The target is the flavin prenyltransferase UbiX from Escherichia coli O157:H7.

Target sequence: MKRLIVGISGASGAIYGVRLLQVLRDVTDIETHLVMSQAARQTLSLETDFSLREVQALADVTHDARDIAASISSGSFQTLGMVILPCSIKTLSGIVHSYTDGLLTRAADVVLKERRPLVLCVRETPLHLGHLRLMTQAAEIGAVIMPPVPAFYHRPQSLDDVINQTVNRVLDQFAITLPEDLFARWQGA

Starting nanobody (numbered sequentially, without an antibody scheme): EVQLVESGGRLVRTGGSLRLSCAASGFTSIPPLMGWFRQAPGKEREVVAAILPRHGTTWHADFVKGRFTISRDNAKNTVYLQMNSLKPEDTAVYYCAAAEVARVFSDPSSYDYWGQGTQVTVSS

In silico complex, binder last:
């Protein structure tokens, strides 16, 4: 049994986190551990028709963002690592500075110190120099910076195709194989 | 309507074995968390075992480790508690519980639905 920590922060793009959880329900050897920031609850309501309870029910285990004593706050709790999708600038800043004022940033800090993969899907536009410096610092300490920027080479036919492309790229970071591809892969040009 | 129905509780002698069943109905999908709790007279309800039915991940309280085993049959929407090497201190009402969101396994407040309980009595 492999564990993946899924964080959802308050940046635009809550649907990405929801879709990741939906897709992972079909992956039988992955146990998902959800942490949502308080701001993410608001973004979810604004951007989607999903209730908080519906999103929490998609995960195998849901952790309260204020519960810093949760299992995922301990290095002895084995995981594949963590993805934060979407990742707000606030969350990014907390991770870079080890300012772990909640479970979301604490879990990321643990993942980094245990040298497990940390994928930060930072969403902010436009970016100023301070934002870029935070991303640089995060990369220097070992995080993967993967903004949810779509590619159009496969000519997506719907918003779902765009969302699924980003989710598939996240899965690739953890070498997670789906029963089927969510979208066409690049076949080489 | 969601219902949890326990069965299998009865009188057994010390050292005996018993299997409890919890049939779940009215759920649209397999609950993310199911558990067995027990309550002896004058004591608080305590977790015995829990399972994440989707993956089959189990947890057992230390006081039953090696003696009790939680398991599932997802086709029947049923969770079992196999109880071996029973002791008089295992005498209690045993409750099945389920949650739509898996949180702290040992905290009764994490569970949304409860069965009516089944009495297990272990005689000397």

Every effect described here rests on a model's score for a predicted interface, so structures and outcomes alike are computed rather than measured.

The first variant changes the nanobody at Leu52→Lys and Arg54→Glu in CDR2 and Asp112→Gln in CDR3. The starting design has no reliable placement on UbiX, so the old residues have no contacts to assign. The predicted effect is negative, and the placement stays uncertain. The starting design remains the template, meaning the best design so far, on which each variant is built and against which it is judged.

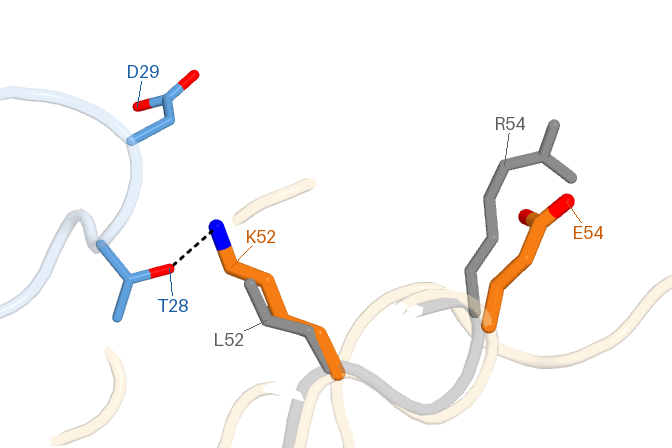
Arg54→Glu and Leu52→Lys are shown near target Thr28 and Asp29, with the old binder laid onto the new pose, old side chains gray, new ones orange and target residues blue. Here and below, any dashes link polar atoms that lie close in one sampled model; the text follows the consensus of the predictions, so the two can differ.

Next come Arg54→Lys and His55→Phe in CDR2, with Arg103→Glu and Phe105→Tyr in CDR3, again at positions with no established partners. This variant is inferior by the score. It also lacks a dependable pose, so the contacts offer no explanation.

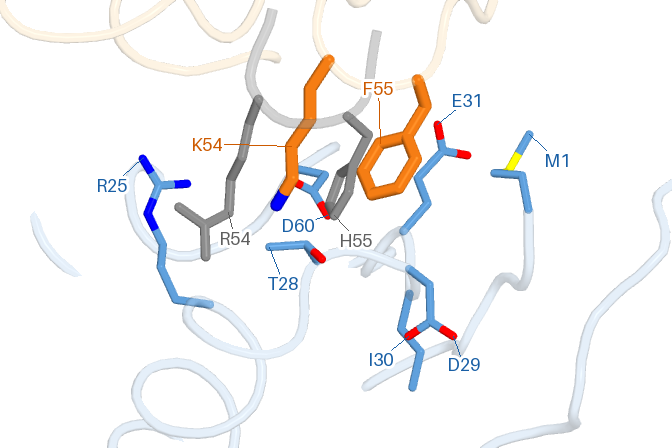
His55→Phe and Arg54→Lys are shown with target Met1, Arg25, Thr28 to Glu31 and Asp60.

Glu100→Trp, Arg103→Asn and Asp112→Glu all alter charged CDR3 residues whose contacts are unknown. Their predicted effect is negative, and the model still cannot settle where the nanobody sits.

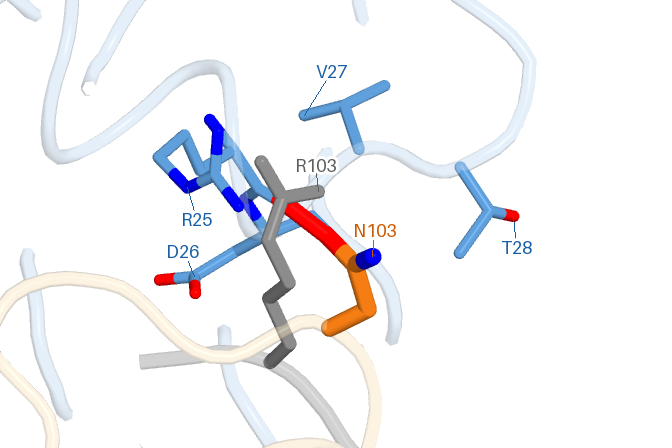
Arg103→Asn appears beside target Arg25 to Thr28, with the old binder overlaid on the new pose.

Pro32→Leu in CDR1 is paired with Val101→Asn in CDR3, on the same unplaced template. The pair is inferior by the score and yields no interface certain enough to interpret.

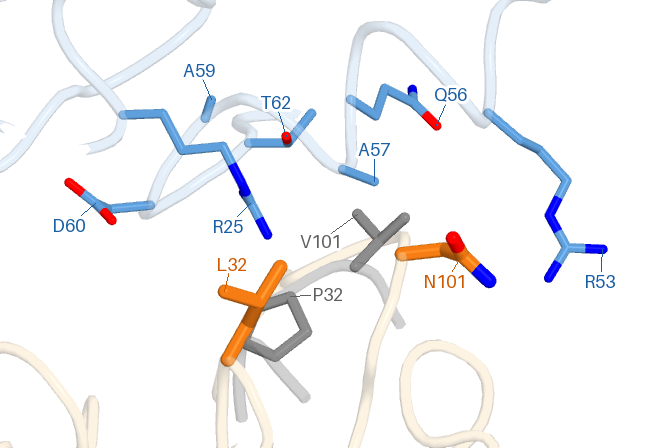
Val101→Asn and Pro32→Leu are drawn among target residues including Arg25, Arg53, Gln56 and Asp60.

The next variant combines Pro32→Arg with Arg103→Met, neither old residue having a defined partner. The predicted effect is strongly positive, and this becomes the template. The nanobody now has a confident pose. Its Arg32 forms a salt bridge with target Asp60 and hydrogen bonds to the backbone of target Ala57, Leu58 and Ala59, despite the like charge of target Arg25 nearby. Binder Met103 rests against target Thr62.

Arginine plausibly suits this spot because a target helix ends here, and such ends expose backbone carbonyls that a guanidinium group can engage together. Leucine, tried earlier at this position, has no such ability. Still, the two changes arrive together, so neither can take sole credit.

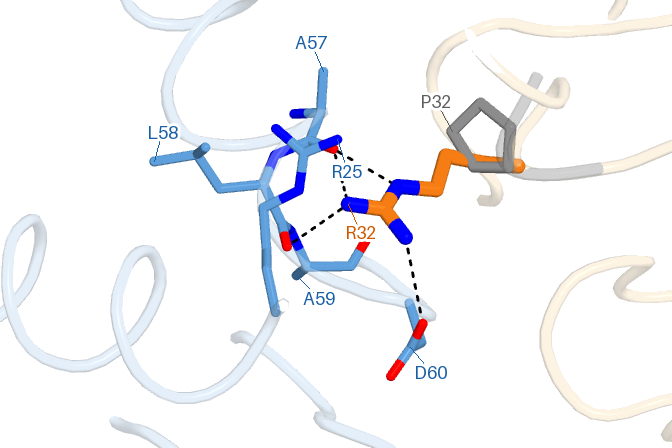
Pro32→Arg is shown with target Arg25 and Ala57 to Asp60.

Arg54→Lys, His55→Phe and Thr57→Glu follow in CDR2. In the template, Arg54 forms a salt bridge with target Asp60, lies against target Arg25 and hydrogen bonds to the target backbone at Arg25, Val27 and Ile30. His55 touches target Glu31 and Asp60, with hydrogen bonds to Asp60 and the backbone of Thr28 and Ile30. Binder Thr57 hydrogen bonds to target Glu31.

The variant is superior by the score, and all three changes are carried forward. Lys54 keeps only the salt bridge, while Phe55 spreads across target Met1 and Thr28 to Glu31. Glu57 touches target Met1 and forms a salt bridge with target Arg3, although it sits near the like-charged target Glu31. Binder Leu52 loses its packing against target Val61. The broad aromatic contact and new charge pair probably outweigh the lost hydrogen bonds. Lys54 and Phe55 also appeared in an earlier, inferior variant, so their value seems to depend on the rest of the binder.

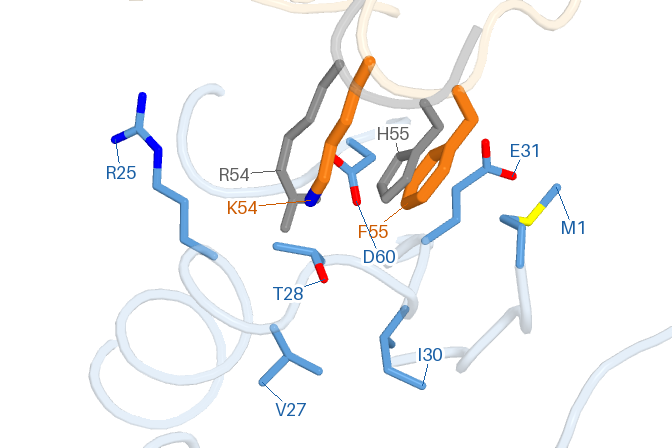
His55→Phe and Arg54→Lys are drawn with target residues including Met1, Arg25, Thr28, Ile30, Glu31 and Asp60.

Val101→Ile and Ser110→Ala are both in CDR3, where Val101 lies against the target helix at Arg53, Gln56 and Ala57, and Ser110 has no lasting contact. The predicted effect is about neutral, so the template stays. Ile101 touches the same residues, Ala110 makes no steady contact, and binder Glu100 gains a salt bridge with target Arg53. The helix surface apparently accepts an extra methyl group without rewarding it.

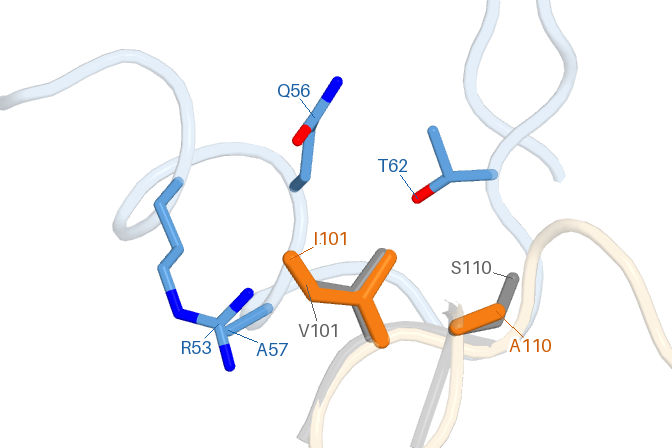
Val101→Ile and Ser110→Ala are shown with target Arg53, Gln56, Ala57 and Thr62.

Another variant carries Pro31→Ile, Phe55→His, Glu57→Ser and Ser110→Ala. Pro31, in CDR1, and Ser110 have no steady partners, whereas Phe55 covers target Met1 and Thr28 to Glu31, and Glu57 pairs with target Arg3. The result is far inferior by the score. His55 hydrogen bonds to target Asp60 and the Thr28 backbone but lacks the packing against Thr28, Asp29 and Ile30. Ser57 hydrogen bonds to target Glu31 in place of the salt bridge, and Ile31 and Ala110 remain unengaged. The CDR2 losses are the likely cause, and new contacts from binder Leu52 to target Val61 and binder Met103 to target Gln56 do not appear to compensate.

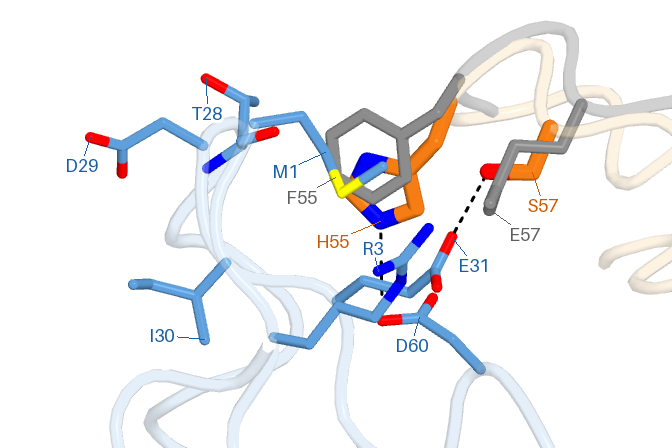
Phe55→His and Glu57→Ser appear with target Met1, Arg3, Thr28 to Glu31 and Asp60.

Phe55→His is then combined with Met103→Glu and Phe105→Arg. Phe55 sits on its patch around target Met1 and Ile30, Met103 touches target Thr62, and Phe105 has no persistent contact. Here the predicted effect is strongly negative. His55 trades part of the packing for backbone hydrogen bonds, Glu103 lies close to target Asp64, and Arg105 finds no steady partner. Binder Lys54 gains hydrogen bonds to the target backbone, while Arg32 loses its bond to target Ala59. Repulsion from Asp64 and reduced aromatic packing could both contribute.

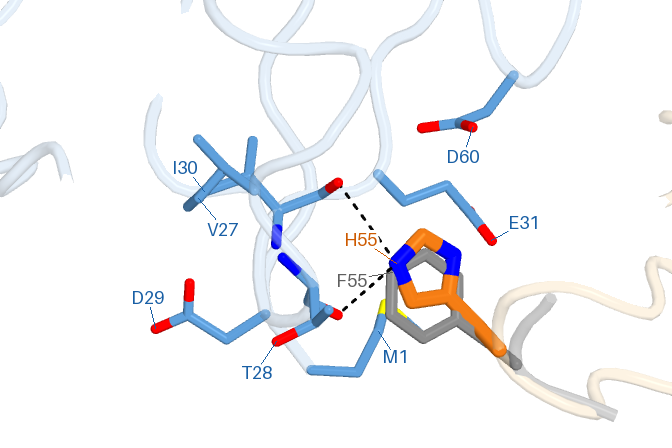
Phe55→His is shown with target Met1, Val27 to Glu31 and Asp60.

Arg32→Tyr, Phe55→Val, Val101→His and Met103→Ser span all three CDRs. On the target, the old residues contact Asp60 and the helix end, the Met1 patch, the helix face and Thr62, respectively. By the score this variant is far inferior, and it can no longer be placed reliably. Removing a charged anchor while altering several nonpolar contacts probably disturbs too much, though the individual costs cannot be separated.

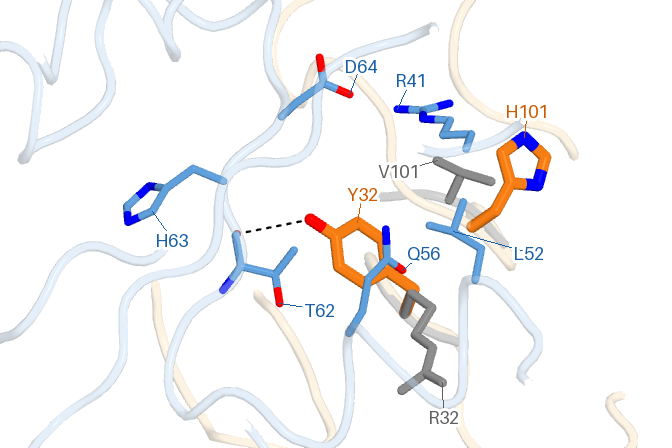
Arg32→Tyr and Val101→His are drawn near target residues including Arg41, Gln56 and Thr62 to Asp64, with the old binder laid onto the new pose.

The next set is Leu52→Asn, Phe55→His, Val101→Ile and Asp112→Glu. Binder Leu52 only grazes target Glu31, Asp60 and Val61, Phe55 and Val101 pack as before, and Asp112 forms a salt bridge with target Arg53. The predicted effect is large and negative, with no trustworthy pose left to inspect. Since Ile101 was tolerated earlier, suspicion falls more on the other three changes.

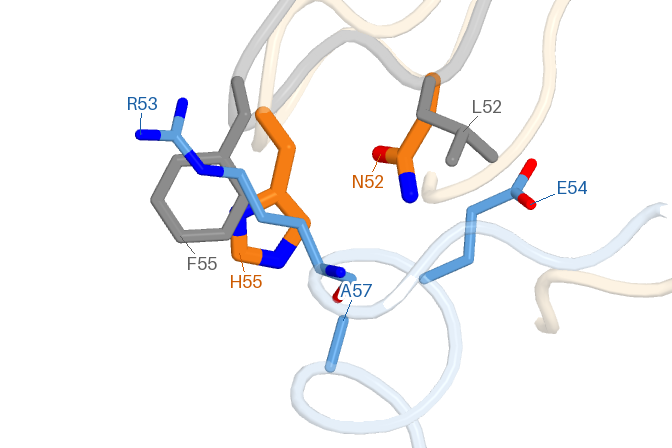
Phe55→His and Leu52→Asn appear near target Arg53, Glu54 and Ala57, with the old binder overlaid on the new pose.

Arg32→Lys comes with Glu57→Thr, Met103→Glu and Ser110→Ala. In the template, Arg32 engages target Asp60 and the backbone of Ala57 to Ala59, Glu57 contacts target Met1 and Arg3, Met103 meets target Thr62, and Ser110 is unengaged. This combination proves far inferior by the score. Lys32 keeps the salt bridge and touches target Ala59, but hydrogen bonds to the backbone only at Ala57. Thr57 merely brushes target Met1 and Glu31, as Ala110 does target Arg53. Glu103 again sits near target Asp64, and Phe55 loses target Thr28 and Asp29. Lysine seems to reproduce arginine's charge without its hydrogen bond network, but the lost Arg3 bridge and the acidic residue at 103 may matter as much.

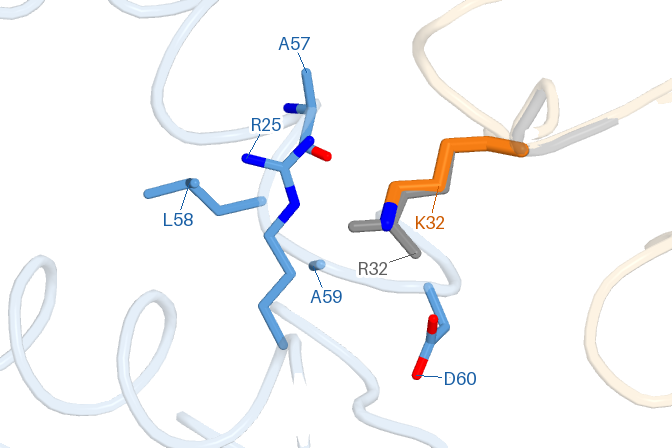
Arg32→Lys is shown with target Arg25 and Ala57 to Asp60.

Pro31→Ile, Val101→Ile, Ser109→Glu and Ser110→Ala are tried together. Of the old residues, only Val101 has steady contacts, with target Arg53, Gln56 and Ala57. The variant is slightly superior by the score and becomes the template. Ile101 keeps those contacts, and the other three new residues have no lasting ones. Elsewhere, Lys54 gains packing against target Asp60 and a hydrogen bond to the target Ile30 backbone, Glu100 pairs with target Arg53, and Phe55 loses target Thr28. Ile101, Ala110 and the Glu100 bridge all occurred in the neutral variant, so Ile31 or Glu109 may help indirectly. The contacts do not clearly explain this small gain.

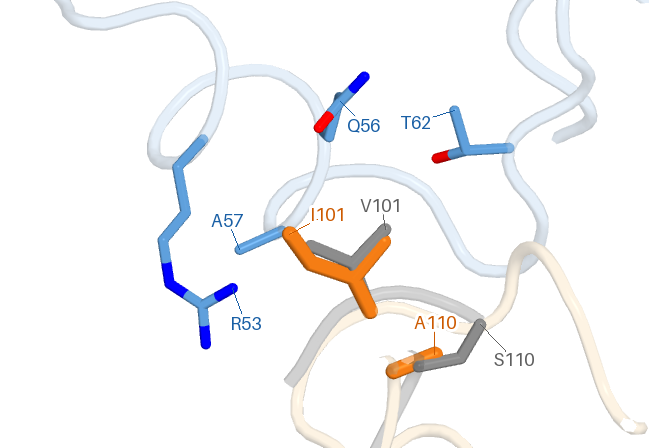
Val101→Ile and Ser110→Ala are drawn with target Arg53, Gln56, Ala57 and Thr62.

Ile101→Phe, Ala102→His and Met103→Lys alter a continuous stretch of CDR3. Ile101 lies on the target helix, Ala102 shares a backbone-to-backbone hydrogen bond with target Thr62, and Met103 rests against that same threonine. The predicted effect is strongly negative, and the pose becomes uncertain. Bulky rings may prevent the close approach needed for backbone pairing, and lysine may be a poor substitute for nonpolar methionine.

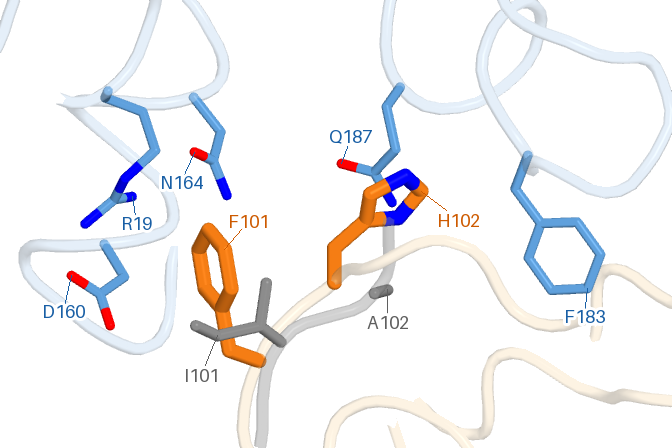
Ile101→Phe and Ala102→His appear near target Arg19, Asp160, Asn164, Phe183 and Gln187, with the old binder laid onto the new pose.

Phe55→His is paired with Glu57→Thr. In this template Phe55 covers target Met1 and Asp29 to Glu31, while Glu57 touches target Met1 and bridges to Arg3. The pair is far inferior by the score. His55 nevertheless packs widely and hydrogen bonds to target Asp60 and the backbone of Thr28 and Ile30, and Thr57 hydrogen bonds to target Glu31. Among other shifts, the Arg3 bridge disappears, and binder Arg32 and Lys54 lose their packing against target Asp60. The added hydrogen bonds may simply replace bonds to water, making them poor compensation for a nonpolar ring and a charge pair.

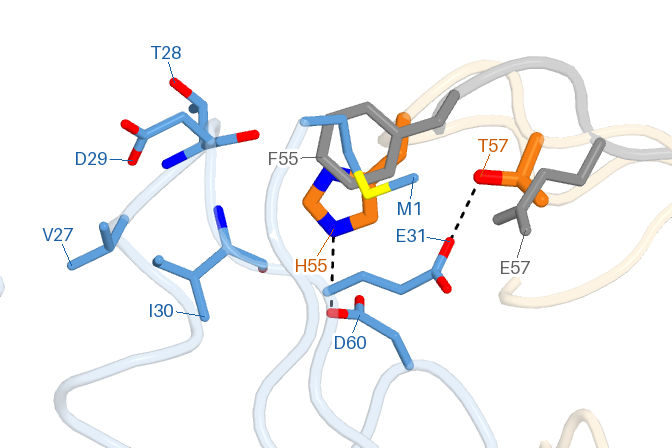
Phe55→His and Glu57→Thr are shown with target Met1, Val27 to Glu31 and Asp60.

The best design overall carries Pro31→Ile, Pro32→Arg, Arg54→Lys, His55→Phe, Thr57→Glu, Val101→Ile, Arg103→Met, Ser109→Glu and Ser110→Ala. It is far superior to the starting design by the score, and its interface is predicted with confidence.

Final sequence: EVQLVESGGRLVRTGGSLRLSCAASGFTSIIRLMGWFRQAPGKEREVVAAILPKFGETWHADFVKGRFTISRDNAKNTVYLQMNSLKPEDTAVYYCAAAEIAMVFSDPEAYDYWGQGTQVTVSS

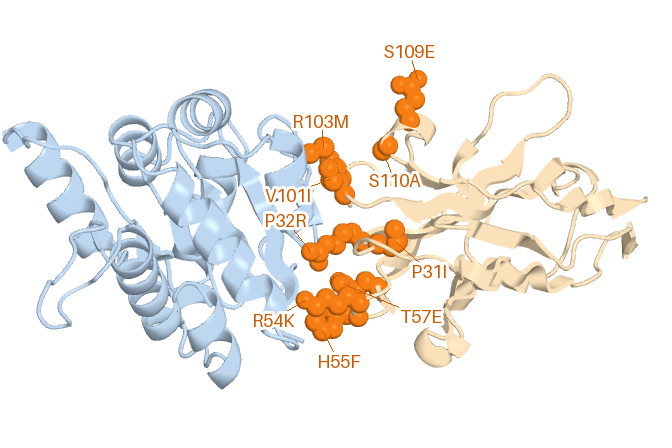
The whole final complex is shown with the target pale blue, the binder pale orange and the side chains that differ from the start as orange spheres.

For this surface of UbiX, the predictions favor positive side chains around target Asp60: arginine at binder position 32, where it also reaches the backbone at the helix end, and lysine at 54. They favor phenylalanine at 55 over target Met1 and Asp29 to Glu31, together with glutamate at 57 facing target Arg3. In CDR3 they favor valine or isoleucine at 101 against the target helix, a small residue at 102 whose backbone pairs with target Thr62, methionine at 103, and acidic residues at 100 and 112 for target Arg53. Binder positions 31, 109 and 110 make no steady contact and appear secondary.

The predictions disfavor replacing Arg32, exchanging Phe55 and Glu57 for histidine and a short hydroxyl side chain, crowding positions 101 and 102 with rings, and putting a charge at 103, particularly an acid beside target Asp64. Every variant carries several changes, so these preferences are best supported as combinations.